Side-chain recognition between a minibinder and a viral tail protein

The target is a tail protein from a viral metagenome, or possibly one domain of it. Its site is a surface of strands and adjoining loops, where aromatic side chains lie among charged ones.

Target sequence: MVKSVERRYGWETTSFRNKEGVLHNTRGPAIKTDYGGGQWDRTWYASGLRHRAGGPAEENSDGRQWWYTHGKLHRTDGPAVTFPEGNAVGHQFWIDGVPYTKEAFDLQAALMNLQIA

Starting minibinder, 92 residues: METYYFDIKIPANSTVRIKLSTDEEPEPGETAAEIKVFLKADDAEYPTPIDHLKMKSPPGIDYDYKFDKPGKVIIPFTNESDIPFTLTIRVE

Structure prediction before any mutation:
Amino acid sequence: MVKSVERRYGWETTSFRNKEGVLHNTRGPAIKTDYGGGQWDRTWYASGLRHRAGGPAEENSDGRQWWYTHGKLHRTDGPAVTFPEGNAVGHQFWIDGVPYTKEAFDLQAALMNLQIA
Amino acid sequence: METYYFDIKIPANSTVRIKLSTDEEPEPGETAAEIKVFLKADDAEYPTPIDHLKMKSPPGIDYDYKFDKPGKVIIPFTNESDIPFTLTIRVE
């Protein structure tokens, strides 16, 4: 795995790539940027696709979160897109890249949980 | 994947319009491109994050941002797709 560090505007971006040259990191974010002043972004990739098991695959210091599985917005136990303040934008529900209303999401997630059990 | 950095100097009490458009439909649920917006005000040590916008299906980013302070607006643009995009940045 190849680590790279790049600087621009006084920002520091760290990235990790596999031997195929795509973003990949199994131990943490595959790309992260420090903007200074306590501001930062982190994104998880597996084999070039946004992906993280058990957590958001993208998050930043202001509390925004995006959950991805193999490049697609996806979360079965809550909204795949969340924001720290009100819902001017609103939380969003996505399963395998398909958007759902809250009501449709609750039904779909319940069906998936019954199949596991 | 390529990230391009744009910046533009702004006077006090300005409005910046940022528009990202394309004629091609991105894949549903995938982020084809993204834009981040930062203000490095003349009186600040560090940039302030303003917005983080993702281009998905349906496509279209068109927002106005008002800034009281003079400084520099910094706009990282990342294209993660083969789709060509048009990015427009205007100060009013």
């Amino acid at each position: 795995m190849v680590k790279s560090v790049e600087r621009r505007y006084g920002w520091e971006t760290t990235s990790f790539r596999n031997k195929e040259g795509v973003l990949h990191n199994t131990r943490g974010p595959a790309i992260k940027t420090d903007y200074g002043g306590g501001q930062w972004d982190r994104t998880w990739y597996a084999s070039g696709l946004r992906h993280r098991a058990g957590g958001p695959a993208e998050e930043n210091s202001d509390g925004r979160q995006w959950w991805y599985t193999h490049g697609k917005l996806h979360r079965t136990d809550g909204p795949a897109v969340t924001f720290p303040e009100g819902n001017a934008v609103g939380h969003q529900f996505w399963i395998d890249g398909v958007p759902y209303t809250k009501e449709a999401f609750d039904l779909q997630a319940a069906l998936m949980n019954l199949q596991i059990a | 994947m390529e990230t391009y950095y744009f910046d533009i100097k702004i006077p006090a009490n300005s409005t910046v319009r940022i528009k990202l458009s394309t004629d091609e439909e991105p894949e549903p649920g995938e982020t084809a491109a993204e834009i981040k917006v930062f203000l490095k005000a003349d009186d600040a040590e560090y940039p302030t994050p303003i917005d983080h916008l993702k281009m998905k299906s349906p496509p279209g980013i068109d927002y106005d941002y008002k800034f009281d302070k003079p400084g520099k607006v910094i706009i990282p643009f990342t294209n993660e797709s083969d789709i060509p995009f048009t990015l427009t940045i205007r100060v009013e």

All structures and outcomes here come from computational prediction, and real binding may differ.

The binder initially covers target Tyr9 and Trp11 with side chains from several strands, and pairs charges with target Asp41, Arg50, Glu58 and Arg64. Each step changes the best design so far and is compared with it. Changes are dropped unless said to be kept.

Changing binder Gly29 to Asn gives a poorer predicted binder. This loop glycine makes a backbone-to-backbone hydrogen bond with target Leu73, which the asparagine loses as it settles against target Gly97. Glycine may allow a loop shape that the bond requires.

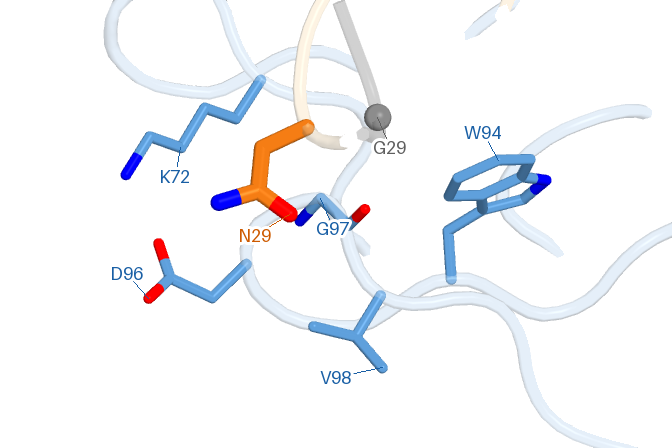
Gly29 to Asn, with the old residue in gray, the new in orange, and target residues including Lys72, Trp94 and Gly97 in blue. These views use one predicted model apiece and draw its polar contacts as dashes; the discussion ignores those that don't recur across predictions.

The next step combines Glu34 to Arg, Asp51 to Ser, Lys56 to Arg and Pro76 to Leu, and makes a far poorer predicted binder. On strand 3, Arg34 pairs with target Glu58 but faces target Arg50 with a like charge where there was a salt bridge. Ser51 gives up the bridge to target Arg64, and Arg56 loses target Trp94, while Leu76 stays on target Trp11. Disrupted charge pairing is a plausible cause.

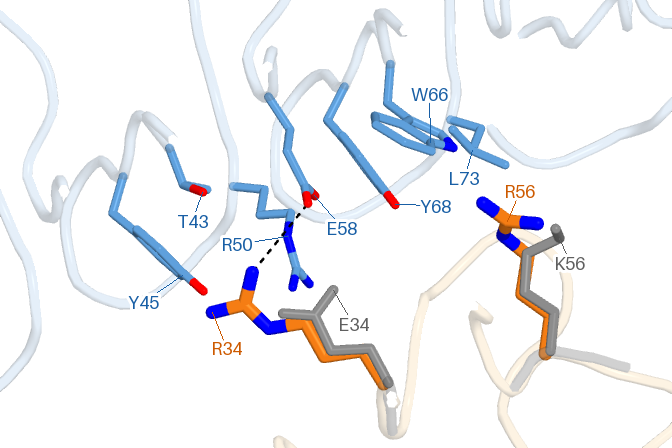
Lys56 to Arg and Glu34 to Arg, with target Arg50, Glu58 and Leu73.

Together, His52 to Glu, Lys54 to Pro, Ile75 to Val and Pro76 to Glu yield a far poorer predicted binder. The variant cannot be placed reliably, so its contacts are unknown. Beforehand, His52 and Lys54 on strand 4 engage target Glu58 and Trp66, and Pro76 rests on target Trp11. New acids beside a carboxylate and an aromatic ring may be unwelcome.

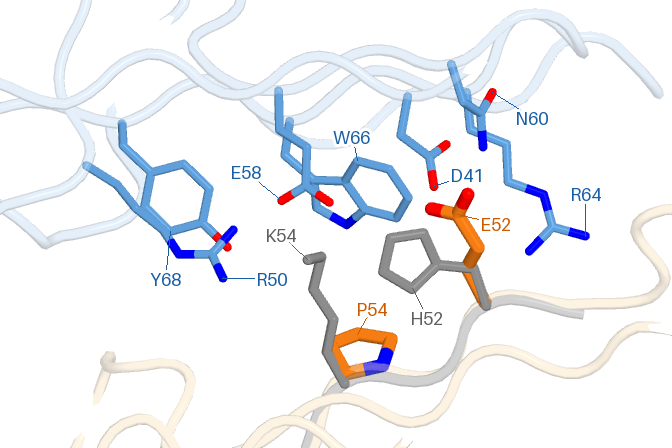
His52 to Glu and Lys54 to Pro, overlaid on the earlier pose, with target Glu58 and Trp66.

With Pro47 to Phe and Pro49 to His, the design is a better predicted binder, and both are kept. Loop residue Phe47 reaches target Tyr9 as well as Trp11, and His49 on strand 4 hydrogen-bonds to target Asp62. Both form backbone hydrogen bonds with target Gln39. Wider aromatic contact and the backbone NH groups that proline lacks may both help, although binder Asp7 loses its hold on target Tyr9.

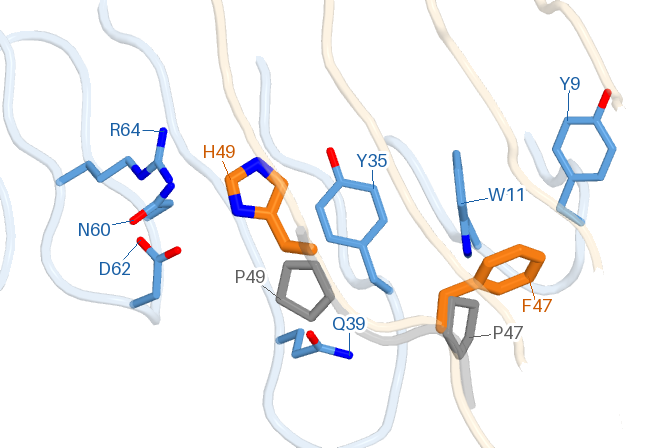
Pro47 to Phe and Pro49 to His, with target Tyr9, Trp11, Gln39 and Asp62.

Gly29 to Lys, Lys36 to Val, Tyr46 to Glu and His49 to Arg produce a far poorer predicted binder. Arg49 gains salt bridges to target Asp41 and Asp62, but Val36 on strand 3 loses its own bridge to Asp41. Lys29 forfeits the backbone bond to target Leu73, and Glu46 covers less of the target's Gly36 and Gly37. The new ion pairs apparently cannot repay these losses.

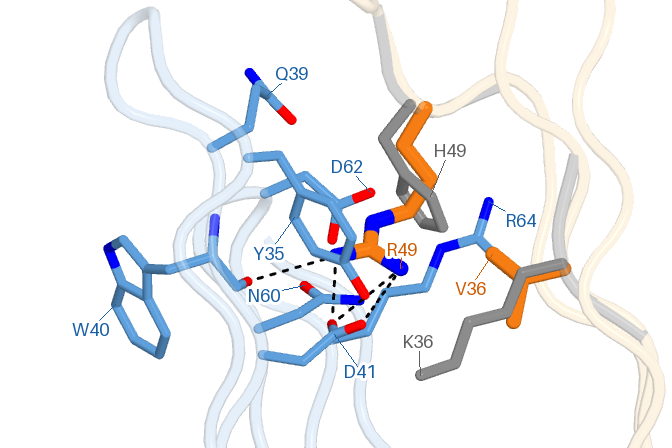
His49 to Arg and Lys36 to Val, with target Asp41, Asn60 and Asp62.

Changing Tyr5 to Phe on strand 1 leaves predicted binding about the same. Either ring lies against target Arg8 and Tyr9, which suggests that the hydroxyl adds little.

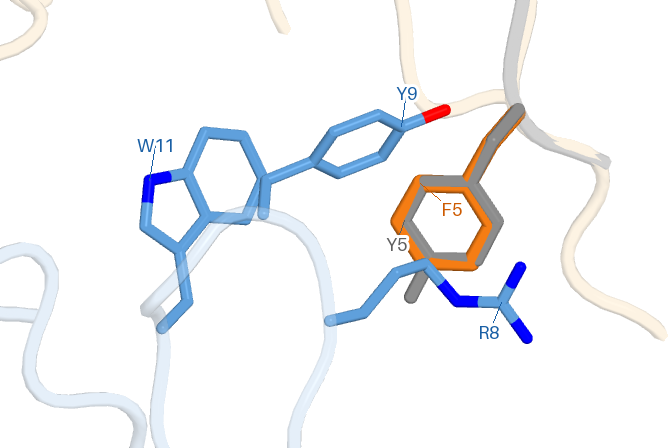
Tyr5 to Phe, with target Arg8, Tyr9 and Trp11.

Met1 to Ile gives a comparable predicted binder. Both nonpolar side chains meet target Leu23, so their exact shape seems unimportant at this end of the chain.

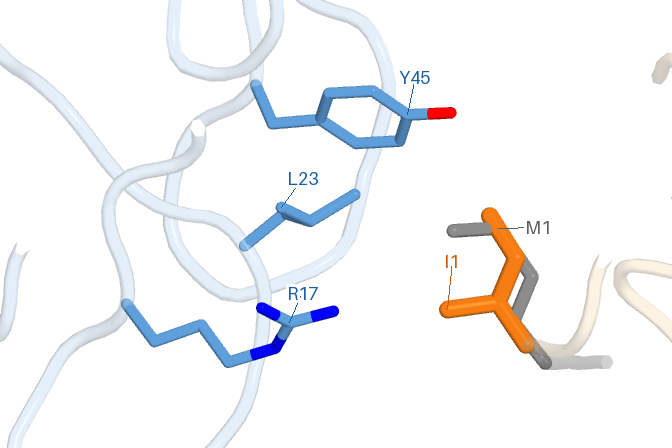
Met1 to Ile, with target Arg17, Leu23 and Tyr45.

The loop changes Pro28 to Leu and Thr31 to Val make no appreciable difference to predicted binding. Leu28 reaches target Pro99. Val31 still touches target Arg50 and Tyr68 but cannot hydrogen-bond to the tyrosine as threonine does. Added nonpolar contact may offset the lost bond.

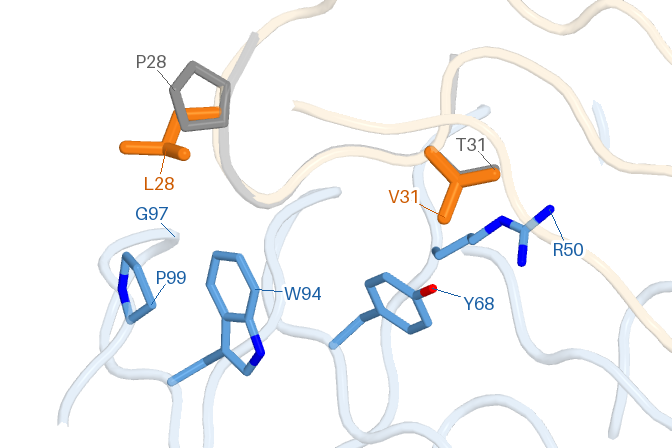
Thr31 to Val and Pro28 to Leu, with target Arg50, Tyr68 and Pro99.

After Lys36 to Arg and Ile50 to Trp, the design is much the same as a predicted binder. Arg36 preserves the salt bridge to target Asp41 and adds one to target Glu58, while Trp50 finds no lasting partner. Binder His49 loses its bond to target Asp62, perhaps cancelling any gain.

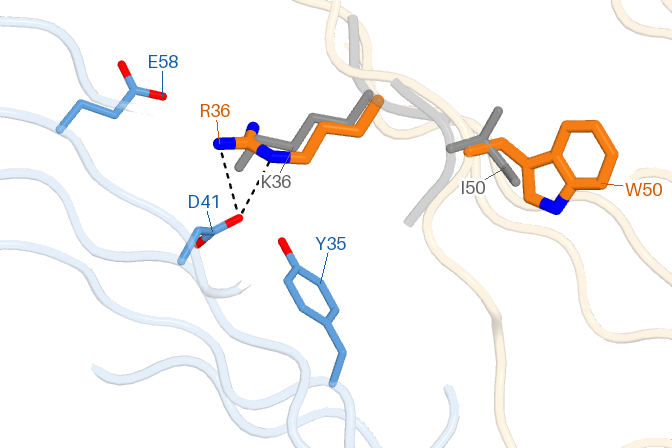
Lys36 to Arg and Ile50 to Trp, with target Tyr35, Asp41 and Glu58.

Pro28 to Glu with Glu34 to Gln also makes a similar predicted binder. Glu28 only grazes the target around Trp94. Gln34 replaces the salt bridge to target Arg50 with a hydrogen bond and removes a like charge near target Glu58, plausibly an even trade.

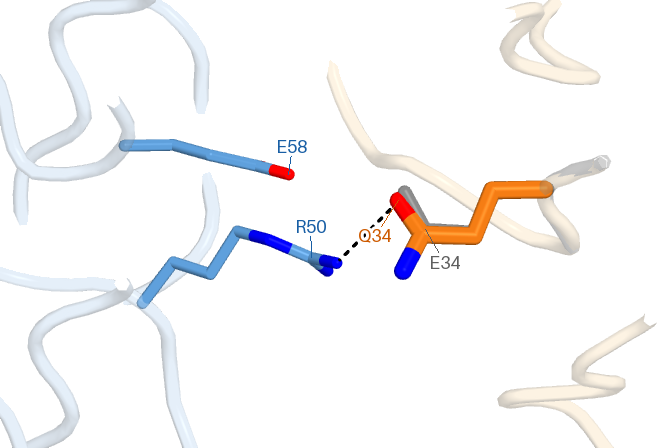
Glu34 to Gln, with target Arg50 and Glu58.

Phe38 to Pro and Ile83 to Leu result in a far poorer predicted binder. On strand 3, Phe38 spans target Trp11 and Tyr35, whereas proline reaches only Trp11. Binder Tyr46 also leaves target Gly36 and Gly37, and Phe47 loses its backbone bond to target Gln39. Position 83 makes no stable contact either way, so proline, which fits strands badly, is the likelier cause.

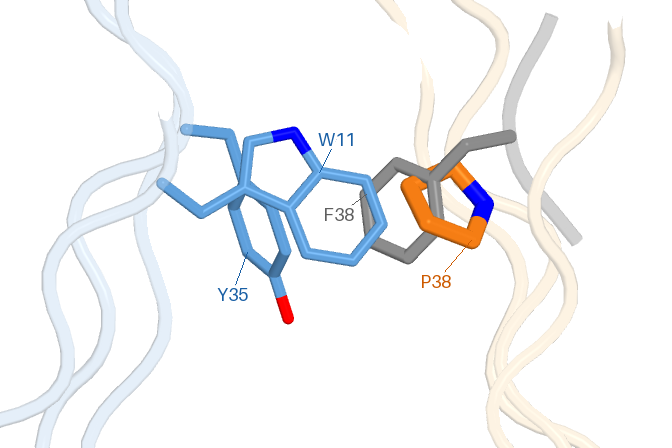
Phe38 to Pro, with target Trp11 and Tyr35.

A step joining Glu34 to Gln, His49 to Pro, Lys54 to Pro and Lys56 to Tyr leaves predicted binding roughly level. Tyr56 lies against target Leu73 and Trp94 and hydrogen-bonds to target Gln92, which the lysine only brushes. Pro54 keeps target Trp66 but loses the bridge to Glu58. Meanwhile Gln34 scarcely reaches target Arg50, and the bonds from positions 47 and 49 to target Gln39 and Asp62 disappear. Gains and losses may balance.

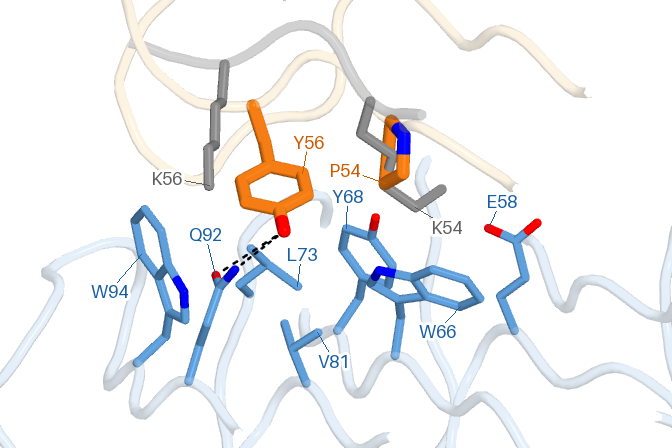
Lys54 to Pro and Lys56 to Tyr, with target Trp66, Leu73, Gln92 and Trp94.

Gly29 to Trp and His52 to Glu make the design a poorer predicted binder. Trp29 touches target Lys72 and Gly97 at the expense of the backbone bond to Leu73. Glu52 remains on target Trp66 but replaces a hydrogen bond to target Glu58 with a like charge. Either change could be responsible.

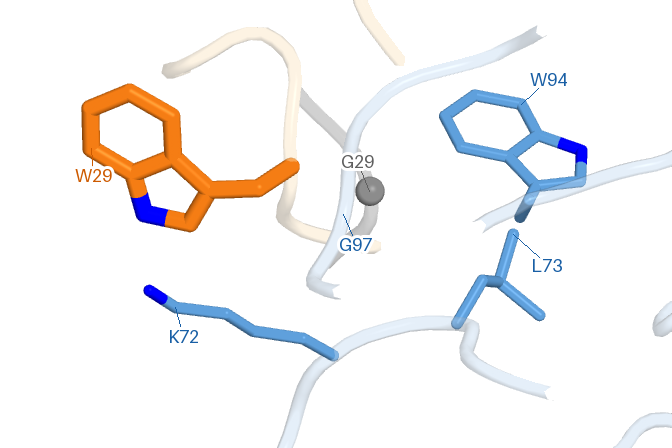
Gly29 to Trp, with target Lys72, Leu73 and Gly97.

Changing Asp7 to Val and Phe47 to Asn gives a poorer predicted binder. Asn47 retains contact with target Trp11 and the backbone bond to Gln39, but no longer reaches target Tyr9. Val7 does touch that tyrosine, yet it seems a weak substitute for the lost ring.

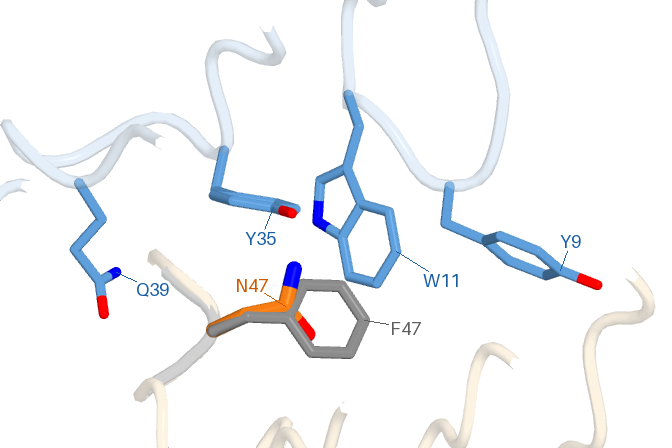
Phe47 to Asn, with target Tyr9, Trp11 and Gln39.

Glu30 to Arg yields a better predicted binder and is kept. The loop glutamate lies against target Lys72, whereas the arginine only skims target Leu49 and Gly71. Elsewhere, binder Glu80 gains packing against target Tyr45. These contacts do not readily explain the improvement.

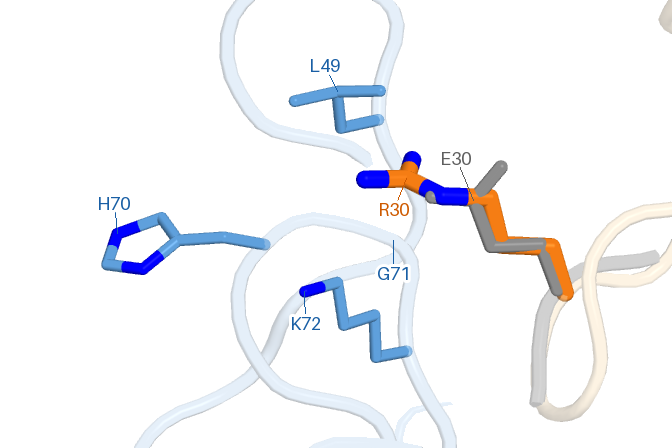
Glu30 to Arg, with target Leu49, Gly71 and Lys72.

With Glu27 to Asn, Gly29 to Leu, Glu34 to Asp and Phe38 to Met, the design is a poorer predicted binder. Asp34 and Met38 keep their predecessors' partners, and Asn27 loses only a faint touch on target Lys72. Leu29 lacks the backbone bond to target Leu73, making it the main suspect, although hydrogen bonds from binder Phe47 and Glu80 also go.

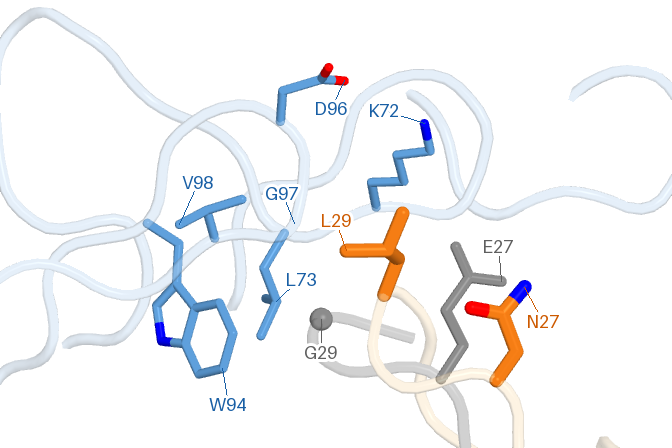
Gly29 to Leu and Glu27 to Asn, with target Lys72, Leu73 and Gly97.

Pro28 to Glu, Phe38 to Leu, Lys54 to Pro and Lys56 to Tyr give a better predicted binder, and all are kept. Glu28 rests on target Trp94 and Pro99, and Leu38 still spans target Trp11 and Tyr35. Pro54 stays on target Trp66, shedding both a bridge to Glu58 and a like charge near Arg50. Tyr56 replaces an unengaged lysine, meeting target Leu73 and Trp94 and hydrogen-bonding to Gln92. The same changes at 54 and 56 bring no net gain earlier, so retaining Glu34 and His49 may matter, though other differences prevent a firm conclusion.

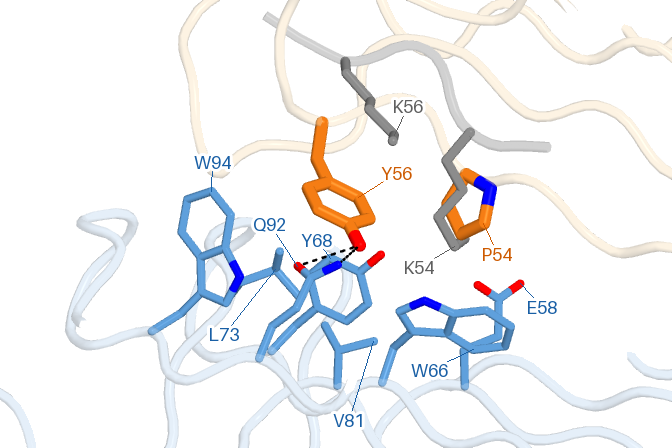
Lys54 to Pro and Lys56 to Tyr, with target Glu58, Trp66, Leu73, Gln92 and Trp94.

His49 to Asn makes neither a better nor a poorer predicted binder, so histidine stays. Asparagine hydrogen-bonds to target Gln39 and Ser61 instead of Gln39 and Asp62, apparently an equivalent polar arrangement.

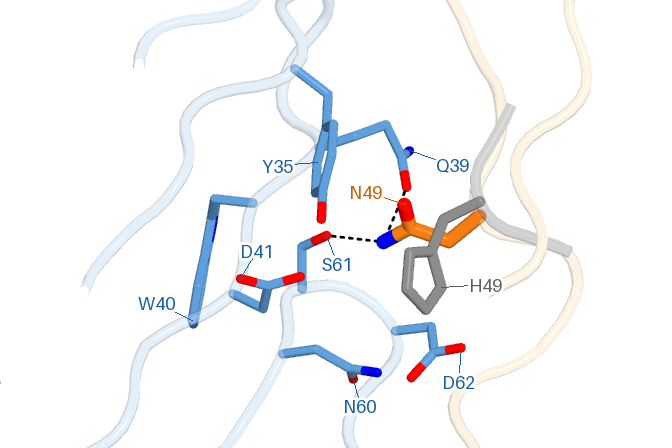
His49 to Asn, with target Gln39, Ser61 and Asp62.

The best design overall carries Glu28, Arg30, Leu38, Phe47, His49, Pro54 and Tyr56. It is a far better predicted binder than the start, with a confidently modelled interface.

Final sequence: METYYFDIKIPANSTVRIKLSTDEEPEEGRTAAEIKVLLKADDAEYFTHIDHLPMYSPPGIDYDYKFDKPGKVIIPFTNESDIPFTLTIRVE

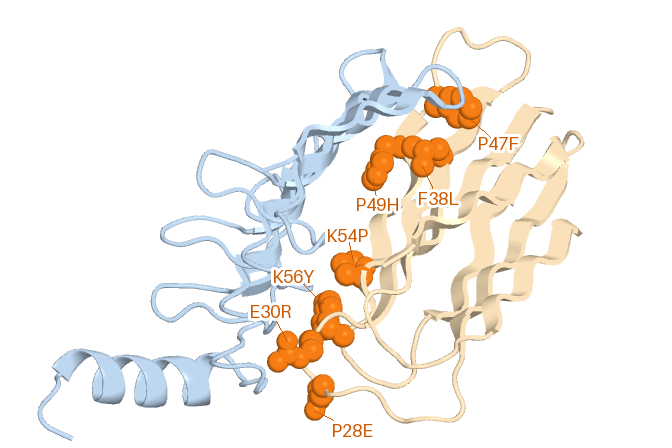
The final complex, with the target in pale blue, the binder in pale orange and side chains that differ from the start as orange spheres.

The predictions favor a binder that covers the target's aromatic side chains. Around target Tyr9, Trp11 and Tyr35, that means a ring at binder position 47 and a sizeable nonpolar residue at 38, supported by Tyr5, Ile74 and Pro76. Across target Trp66, Leu73 and Trp94, the favored combination includes Pro54, Tyr56 and Glu28. Arginine is preferred to glutamate at 30, for unclear reasons.

The favored polar contacts are Gly29 for the backbone bond to target Leu73, a positive residue at 36 for target Asp41, and His52 for target Glu58. Position 34 suits glutamate or glutamine facing target Arg50, and position 49 suits histidine or asparagine beside target Gln39. The predictions argue most consistently against replacing Gly29. On the less direct evidence of combined changes, they also discourage proline at 38, arginine at 34, valine at 36, an acid at 52 and a small polar residue at 47.